# Mutating a minibinder against a DNA glycosylase family protein

The target, a DNA-formamidopyrimidine glycosylase family protein from Flavobacteriaceae: MPEGPSILLVKEAVDKFTSKEIIDVSGNSKIEQSRLLNKTIINFKSWGKHFLICFEGFTLKVHFLMFGSYTIDEKKPDRAIRLHLKFENGEINFYTCSVKYLEGDINEHYDWSADVMSDQWDKKKAKTKLKKNSRSPYL

The starting minibinder, 68 residues long: DIYEVVAILIILTIIISILERLLAKRKDKGSPITILLSSLLRRVSNLKERIVHEYEDELEEYFDSVSQ

Folding the sequences together gives this model.
């Protein structure tokens, strides 16, 4: 079970930032934050406890470590920000988490079929079962 | 060891939760007690943040491994 925020809820909350350019970056993370500046998010993915922000040529992995949190379009006033990402249409702030770059093709880092706990997986499987249970006595 | 780090982080998280509840009940935002509680919350939160920051690789490995 993932600790901290539900990864699937995070994906839904940040969907408006898909295909948006990062116009400002800050926070106390150890990564080279300038690398994110002016980069456009291709999409968001999850795998197990990993929240993934995909860019061309690399991916930013966020792990909430049981204790992490995030805010959208607001900041927690009494907390240090690990990573702040500003967009034209809002902002994402990550707290008390691990952030790291994954280089190259994200498909080389993850086996997507092994992440069977996705809510999207459950919805697709339910719809497929309904269609496959149709047998044709019909002429 | 990593189990001691996790235990410390849990304790700090509980302390933070208590301080947040105490501050939410304060009506006088300028009182010395409210200022002291706010300062303690900031200090404990910063300590938690620094510990997570220092041990982030070990913590990530630990939490990934306990899901197996």
């Amino acid at each position: 079970m993932p600790e901290g925020p539900s990864i699937l809820l995070v994906k839904e909350a940040v969907d408006k930032f898909t295909s948006k350019e990062i116009i400002d970056v800050s926070g106390n993370s150890k990564i080279e934050q300038s690398r994110l500046l002016n980069k456009t998010i291709i999409n968001f993915k999850s795998w197990g406890k990993h929240f993934l922000i995909c860019f061309e040529g690399f991916t930013l992995k966020v792990h909430f470590l049981m204790f992490g949190s995030y805010t959208i379009d607001e900041k927690k006033p009494d907390r240090a920000i690990r990573l702040h990402l500003k967009f034209e249409n809002g902002e994402i702030n990550f707290y008390t988490c691990s952030v790291k770059y994954l280089e190259g093709d994200i498909n080389e880092h993850y086996d997507w079929s092994a992440d069977v706990m996705s809510d999207q997986w459950d919805k697709k499987k339910a719809k497929t079962k309904l269609k496959k249970n149709s047998r044709s006595p019909y002429l | 060891d990593i189990y001691e780090v996790v235990a410390i982080l849990i304790i700090l998280t509980i302390i933070i939760s208590i301080l947040e509840r105490l501050l939410a009940k304060r009506k006088d935002k300028g009182s010395p007690i409210t200022i002291l509680l706010s300062s303690l919350l900031r200090r404990v939160s910063n300590l938690k943040e620094r510990i997570v920051h220092e041990y982030e690789d070990e913590l990530e490995e630990y939490f990934d491994s306990v899901s197996q």

Two binder helices lie across the target's strands and loops. The target offers a hydrophobic loop (Leu65, Met66, Phe67), a charged loop (Asp78, Arg79), and a polar, largely basic surface that includes Asn28, Lys30, Arg82 and Lys100. All structures and binding outcomes here are predictions from modelling, not measurements.

Each candidate is made from the incumbent, the best design so far, and compared with it.

## Around target Phe67 and Thr96

What does K48L do in the binder's second helix? It brings a large predicted gain. Lys48 lay against target Phe67 and Thr96; leucine keeps only the Thr96 contact, while binder Ser38 and Arg42 newly engage target Asp78. Leucine may spare the cost of partly burying a charge. This candidate becomes the incumbent.

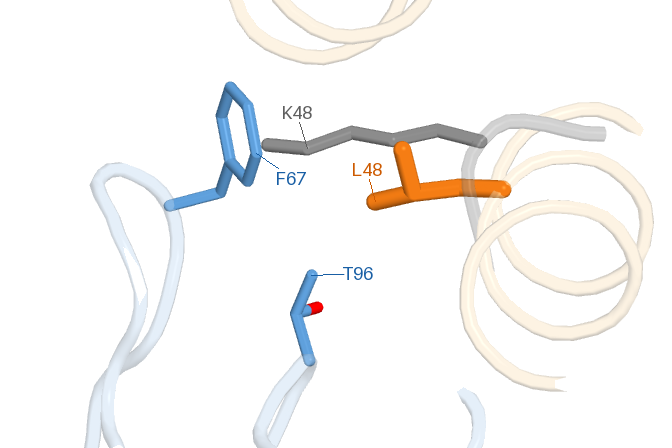
K48L beside target Phe67 and Thr96, with the old side chain gray, the new one orange and target residues blue. Throughout, dashed lines are the polar contacts of just the one model drawn; the discussion ignores those that don't recur across predictions.

How does L9R fare in the first helix? The modelled interface improves, and the mutation is kept. Like leucine, arginine rests against target Phe67, but it also hydrogen-bonds to the target backbone at Phe64, Leu65 and Thr96. Its long stem and polar tip can serve both roles.

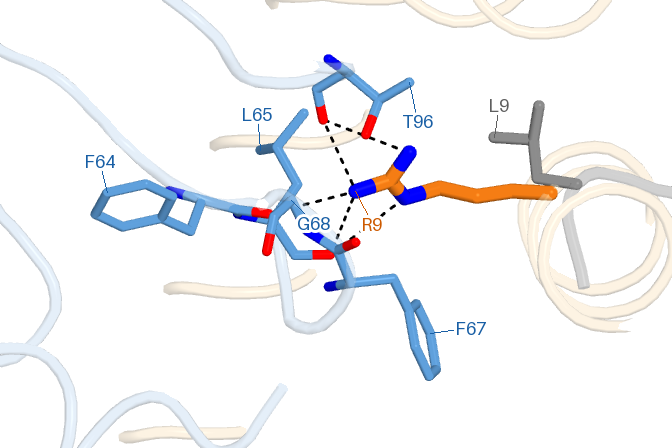
L9R with target Phe64, Leu65, Phe67 and Thr96.

## The target's strands and flanking loops

What comes of I10V+E60V? The prediction hardly moves, so the incumbent stays. Binder position 10 touches target Phe67 either way. Val60 gives up salt bridges to target Lys61 and Lys100 but still meets target His63 and Leu65. A new bridge from binder Glu56 to target Arg82 may compensate.

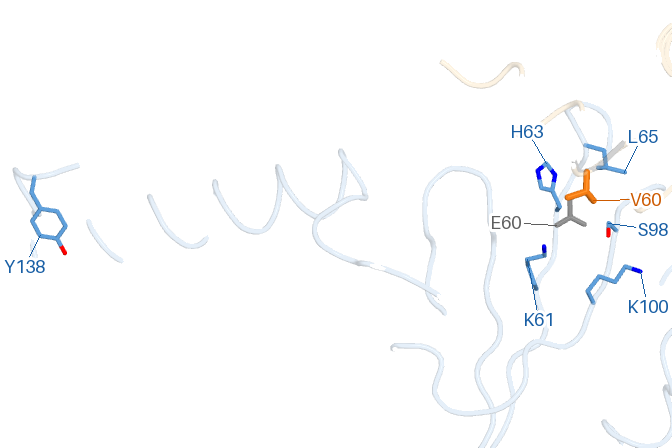
E60V with target Lys61, His63, Leu65 and Lys100.

What happens with L41K? The result is a large predicted loss. Leu41 sat against target Asp78; lysine stays there, adding contact with target Arg79 and a hydrogen bond to the backbone of target Pro77. Its positive charge may be unwelcome so near an arginine, and several contacts shift further along the helix.

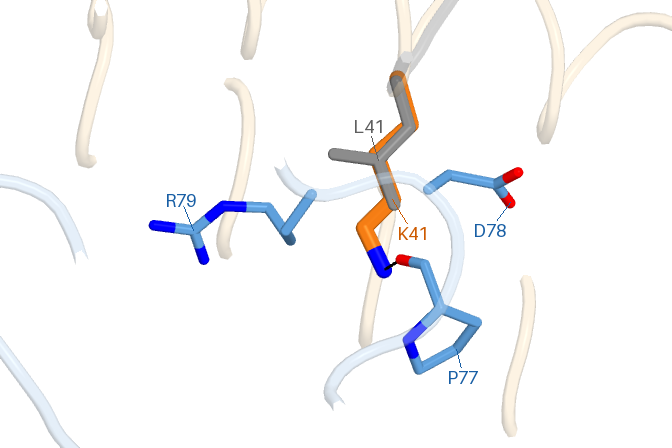
L41K beside target Pro77, Asp78 and Arg79.

How does R9K+D64S compare? The modelled interface deteriorates sharply. Of arginine's backbone bonds, Lys9 retains only that to target Leu65, and it leaves target Phe67. Ser64 only grazes target His50 and His63, to which Asp64 hydrogen-bonded. Either mutation, or both, could be responsible.

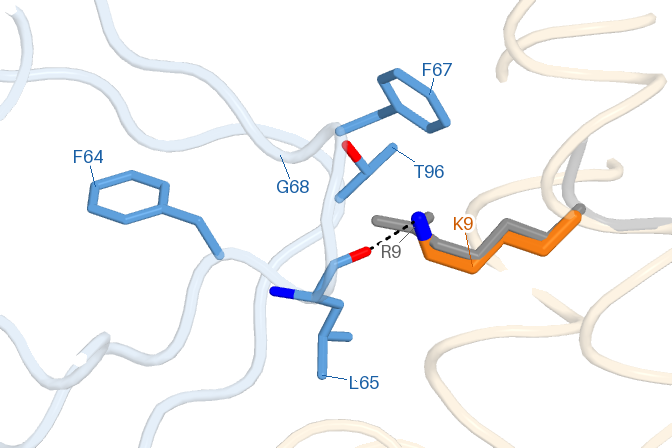
R9K with target Phe64, Leu65, Phe67 and Thr96.

And R9L+H53N? No clear change is predicted. Leu9 forfeits the backbone bonds but still touches target Phe67, while Asn53 adds hydrogen bonds to target Arg82 and the backbone of target Asn28. Since arginine earlier outperformed leucine, Asn53 may be making up the difference.

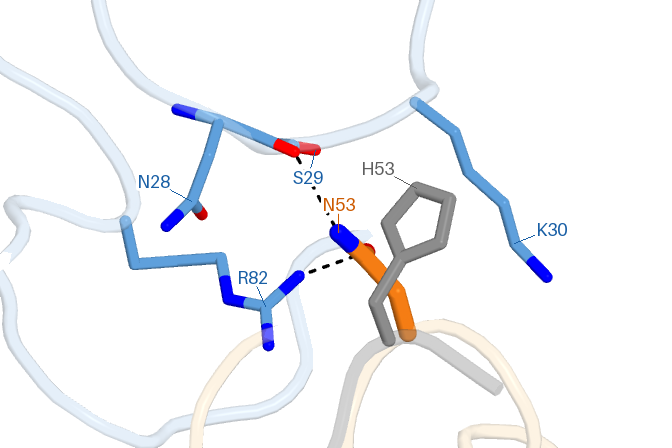
H53N among target Asn28, Ser29, Lys30 and Arg82.

## Along the binder's second helix

What is the effect of F63R? It is expected to hurt. Binder Phe63 spans target Leu65, Met66 and Phe67. Arginine hydrogen-bonds to that loop's backbone but loses target Phe67 and brings a positive charge near target Lys49, probably a poor trade for aromatic packing.

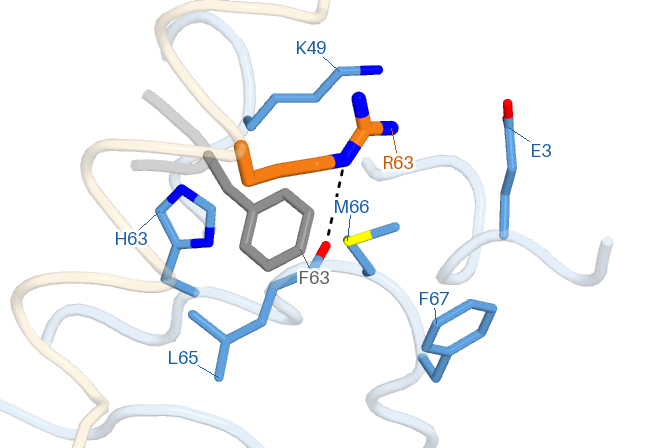
F63R with target Lys49, Leu65, Met66 and Phe67.

Does the charge reversal E54K matter? The modelled interface is about as good as before. Neither side chain holds a lasting contact with the target, which probably explains the indifference, although neighbouring binder His53 picks up some contacts.

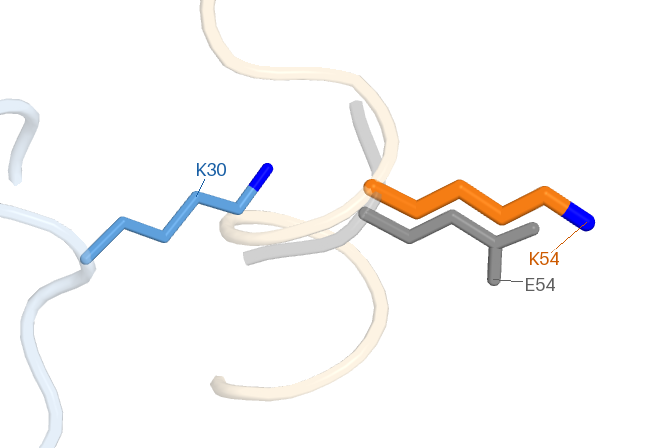
E54K with target Lys30.

What about R42N? The prediction is essentially level. Arg42 lies against target Asp78 and forms a salt bridge with it, whereas asparagine hydrogen-bonds to that residue's backbone. One polar contact seems able to replace the other.

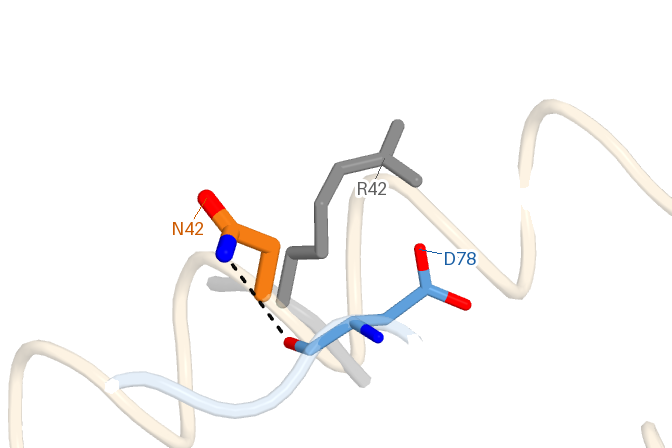
R42N beside target Asp78.

Where does S38Y+E56D lead? It leads to a large predicted loss. Tyr38 replaces a hydrogen bond to target Asp78 with bulk, and binder Leu41 and Arg42 stop packing there. Glu56 reached target Ser98, Lys100 and the backbone of target Val99; the shorter aspartate pairs with target Lys30 instead. With two patches disturbed, the cause cannot be assigned.

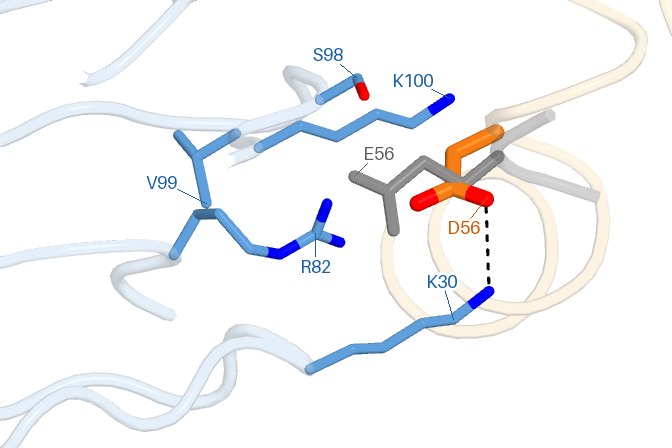
E56D with target Lys30, Ser98, Val99 and Lys100.

How does E56L+L59N turn out? This pair is expected to hurt badly. Leu56 cannot make glutamate's hydrogen bonds to the target strand and merely brushes target Leu65, while Asn59 abandons the packing that Leu59 had on that same residue. Both positions plausibly now have chemistry unsuited to their former partners.

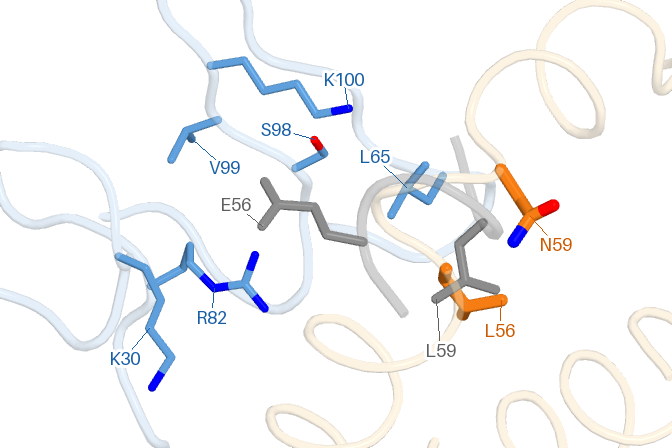
E56L+L59N with target Leu65, Ser98, Val99 and Lys100.

## The binder's C-terminal end

What does F63M change? The modelled interface deteriorates. Methionine is hydrophobic and touches target His63, Leu65 and Met66, but it misses target Phe67, and binder Arg9 loses its bond to the backbone of target Phe64. Hydrophobicity alone appears insufficient here.

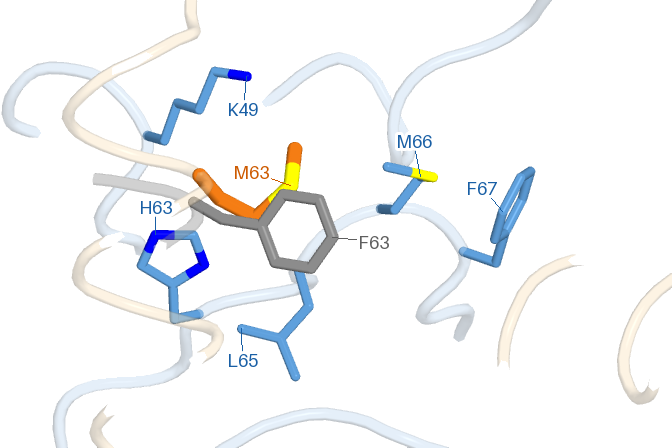
F63M with target His63, Leu65, Met66 and Phe67.

Does S67K make a difference? It is predicted to be neutral. Binder Ser67 touches target Lys49, whereas lysine finds no stable partner. That small contact near the chain's end seems to contribute little.

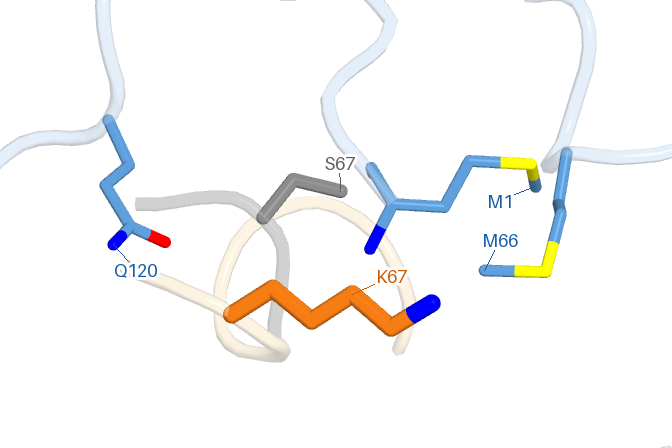
S67K with target Met1, Met66 and Gln120, the old binder superimposed on the new pose.

What follows from F63Q? A loss is predicted. Glutamine hydrogen-bonds to the backbone of target Leu65 and Met66, yet contact with target Phe67 disappears again, as do some hydrogen bonds from binder Arg9 and Glu56. The new polar bonds apparently cannot replace the ring.

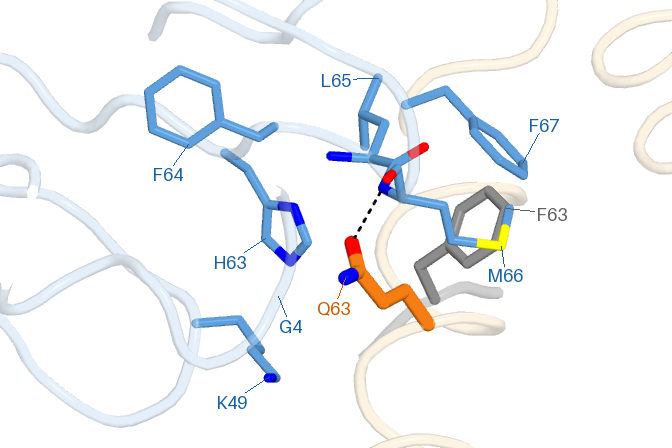
F63Q with target His63, Leu65, Met66 and Phe67.

## Target Arg82 and the hydrophobic loop

How does R9M+E49D perform? It is expected neither to help nor to hurt. Met9 touches target Phe67 without bonding to the backbone. Asp49 loses glutamate's contacts with target Thr96 but preserves the hydrogen bond to target Asn28 and the salt bridge to target Arg82, which may suffice.

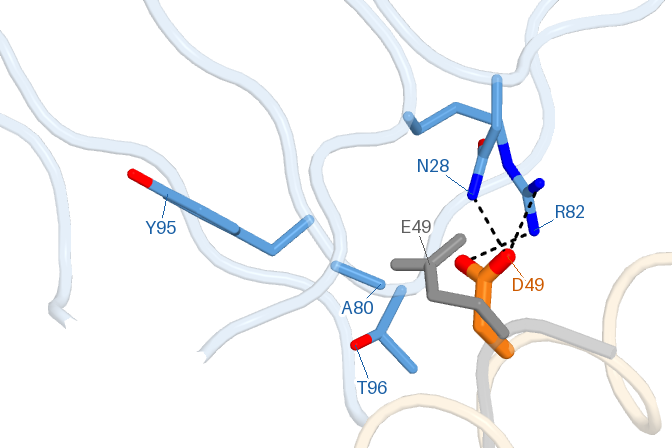
E49D with target Asn28, Ala80, Arg82 and Thr96.

And R9M alone? Again the prediction is about unchanged, although Met9 now has no persistent target contact. Binder Glu49 gains a hydrogen bond to target Thr96, and binder Val52 reaches target Leu65. The contacts do not readily explain why methionine matches arginine when leucine fell short.

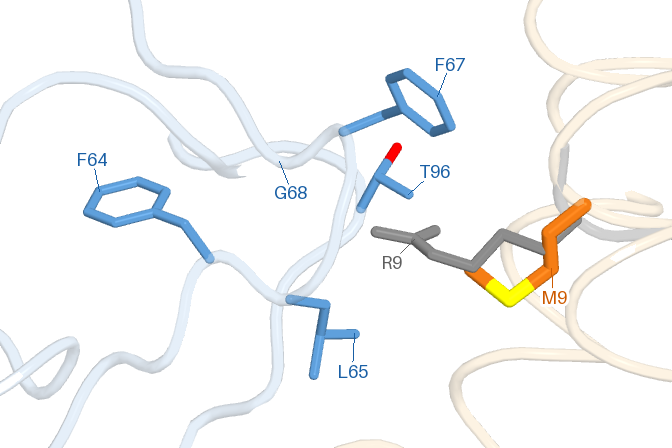
R9M with target Phe64, Leu65, Phe67 and Thr96.

What does V44A+H53D do? It yields a predicted gain, and both mutations enter the incumbent. Binder position 44 has no regular target contact before or after. His53 leaned on target Lys30; aspartate forms salt bridges with both target Lys30 and Arg82, and binder Glu56 also pairs with that arginine. Charge complementarity is a plausible reason, though neither mutation is tested alone.

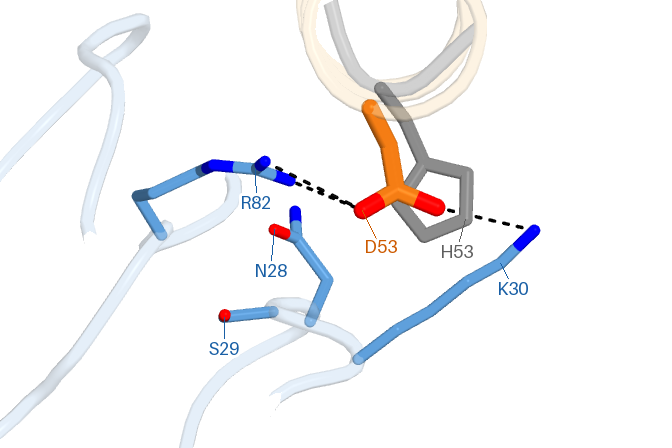
H53D among target Asn28, Ser29, Lys30 and Arg82.

How does F63L fare? It is expected to hurt. Leucine holds on to target Leu65 and Met66 but not Phe67, and binder Arg9 loses its bond to target Phe64. Every replacement of binder Phe63 shares these two losses, suggesting that the ring both covers the loop and helps seat the binder.

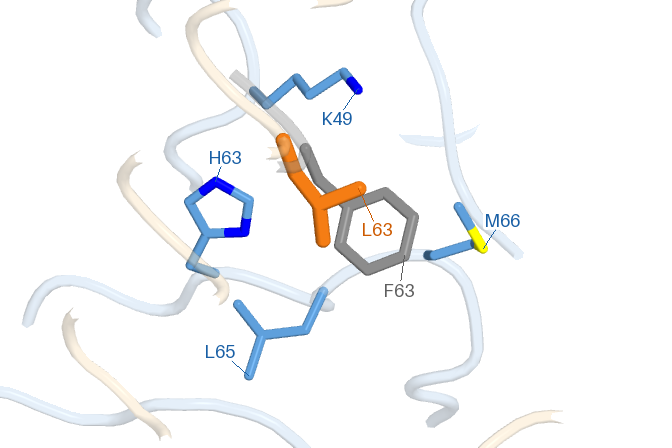
F63L with target Lys49, His63, Leu65 and Met66, the old binder superimposed on the new pose.

What happens with S67V? The modelled interface holds steady, and the incumbent stays. Serine only skims target Lys49 and valine makes no consistent contact, so there is probably little to lose.

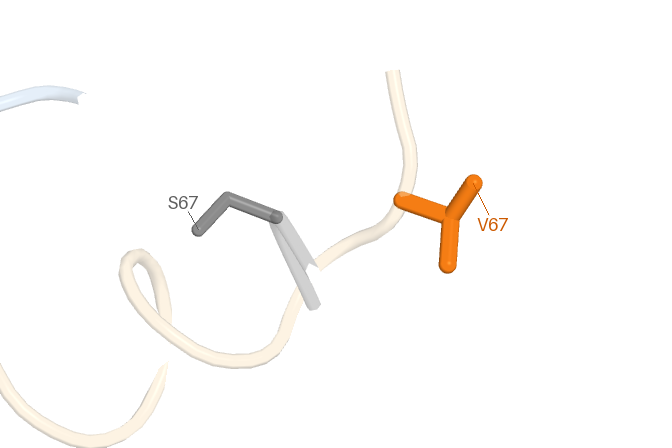
S67V, with the old binder superimposed on the new pose.

## The whole interface

The best design overall carries L9R+V44A+K48L+H53D, a large predicted gain over the start, and its interface is modelled with confidence.

Its sequence: DIYEVVAIRIILTIIISILERLLAKRKDKGSPITILLSSLLRRASNLLERIVDEYEDELEEYFDSVSQ

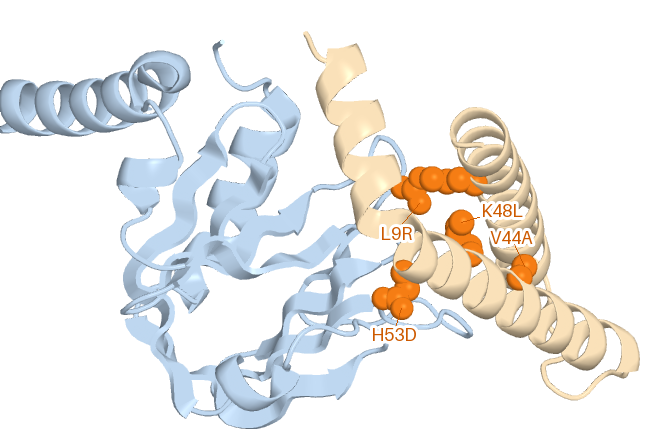
The final complex, with the target pale blue, the binder pale orange and the side chains that differ from the start as orange spheres.

What does this target want from a binder? At the target's hydrophobic loop, the predictions favor phenylalanine at binder position 63 over arginine, methionine, glutamine or leucine, with binder Leu59 alongside. Beside target Thr96, they strongly prefer leucine to lysine at binder position 48. Binder Arg9 can bond to the target backbone, although methionine does about as well.

Across the polar, basic surface, the favored design presents acidic side chains: binder Glu49 and Asp53 near target Arg82, Glu56 reaching target Ser98, and Asp64 facing target His50 and His63. The evidence for these, and for Leu59, comes from paired mutations. Binder positions 42, 54 and 67 tolerate the changes tried.

The predictions argue against lysine at binder position 41 near target Arg79, against combinations that strip the hydrogen bonds of binder Glu56 or Asp64, and against trading the ring of binder Phe63 for extra polar contacts.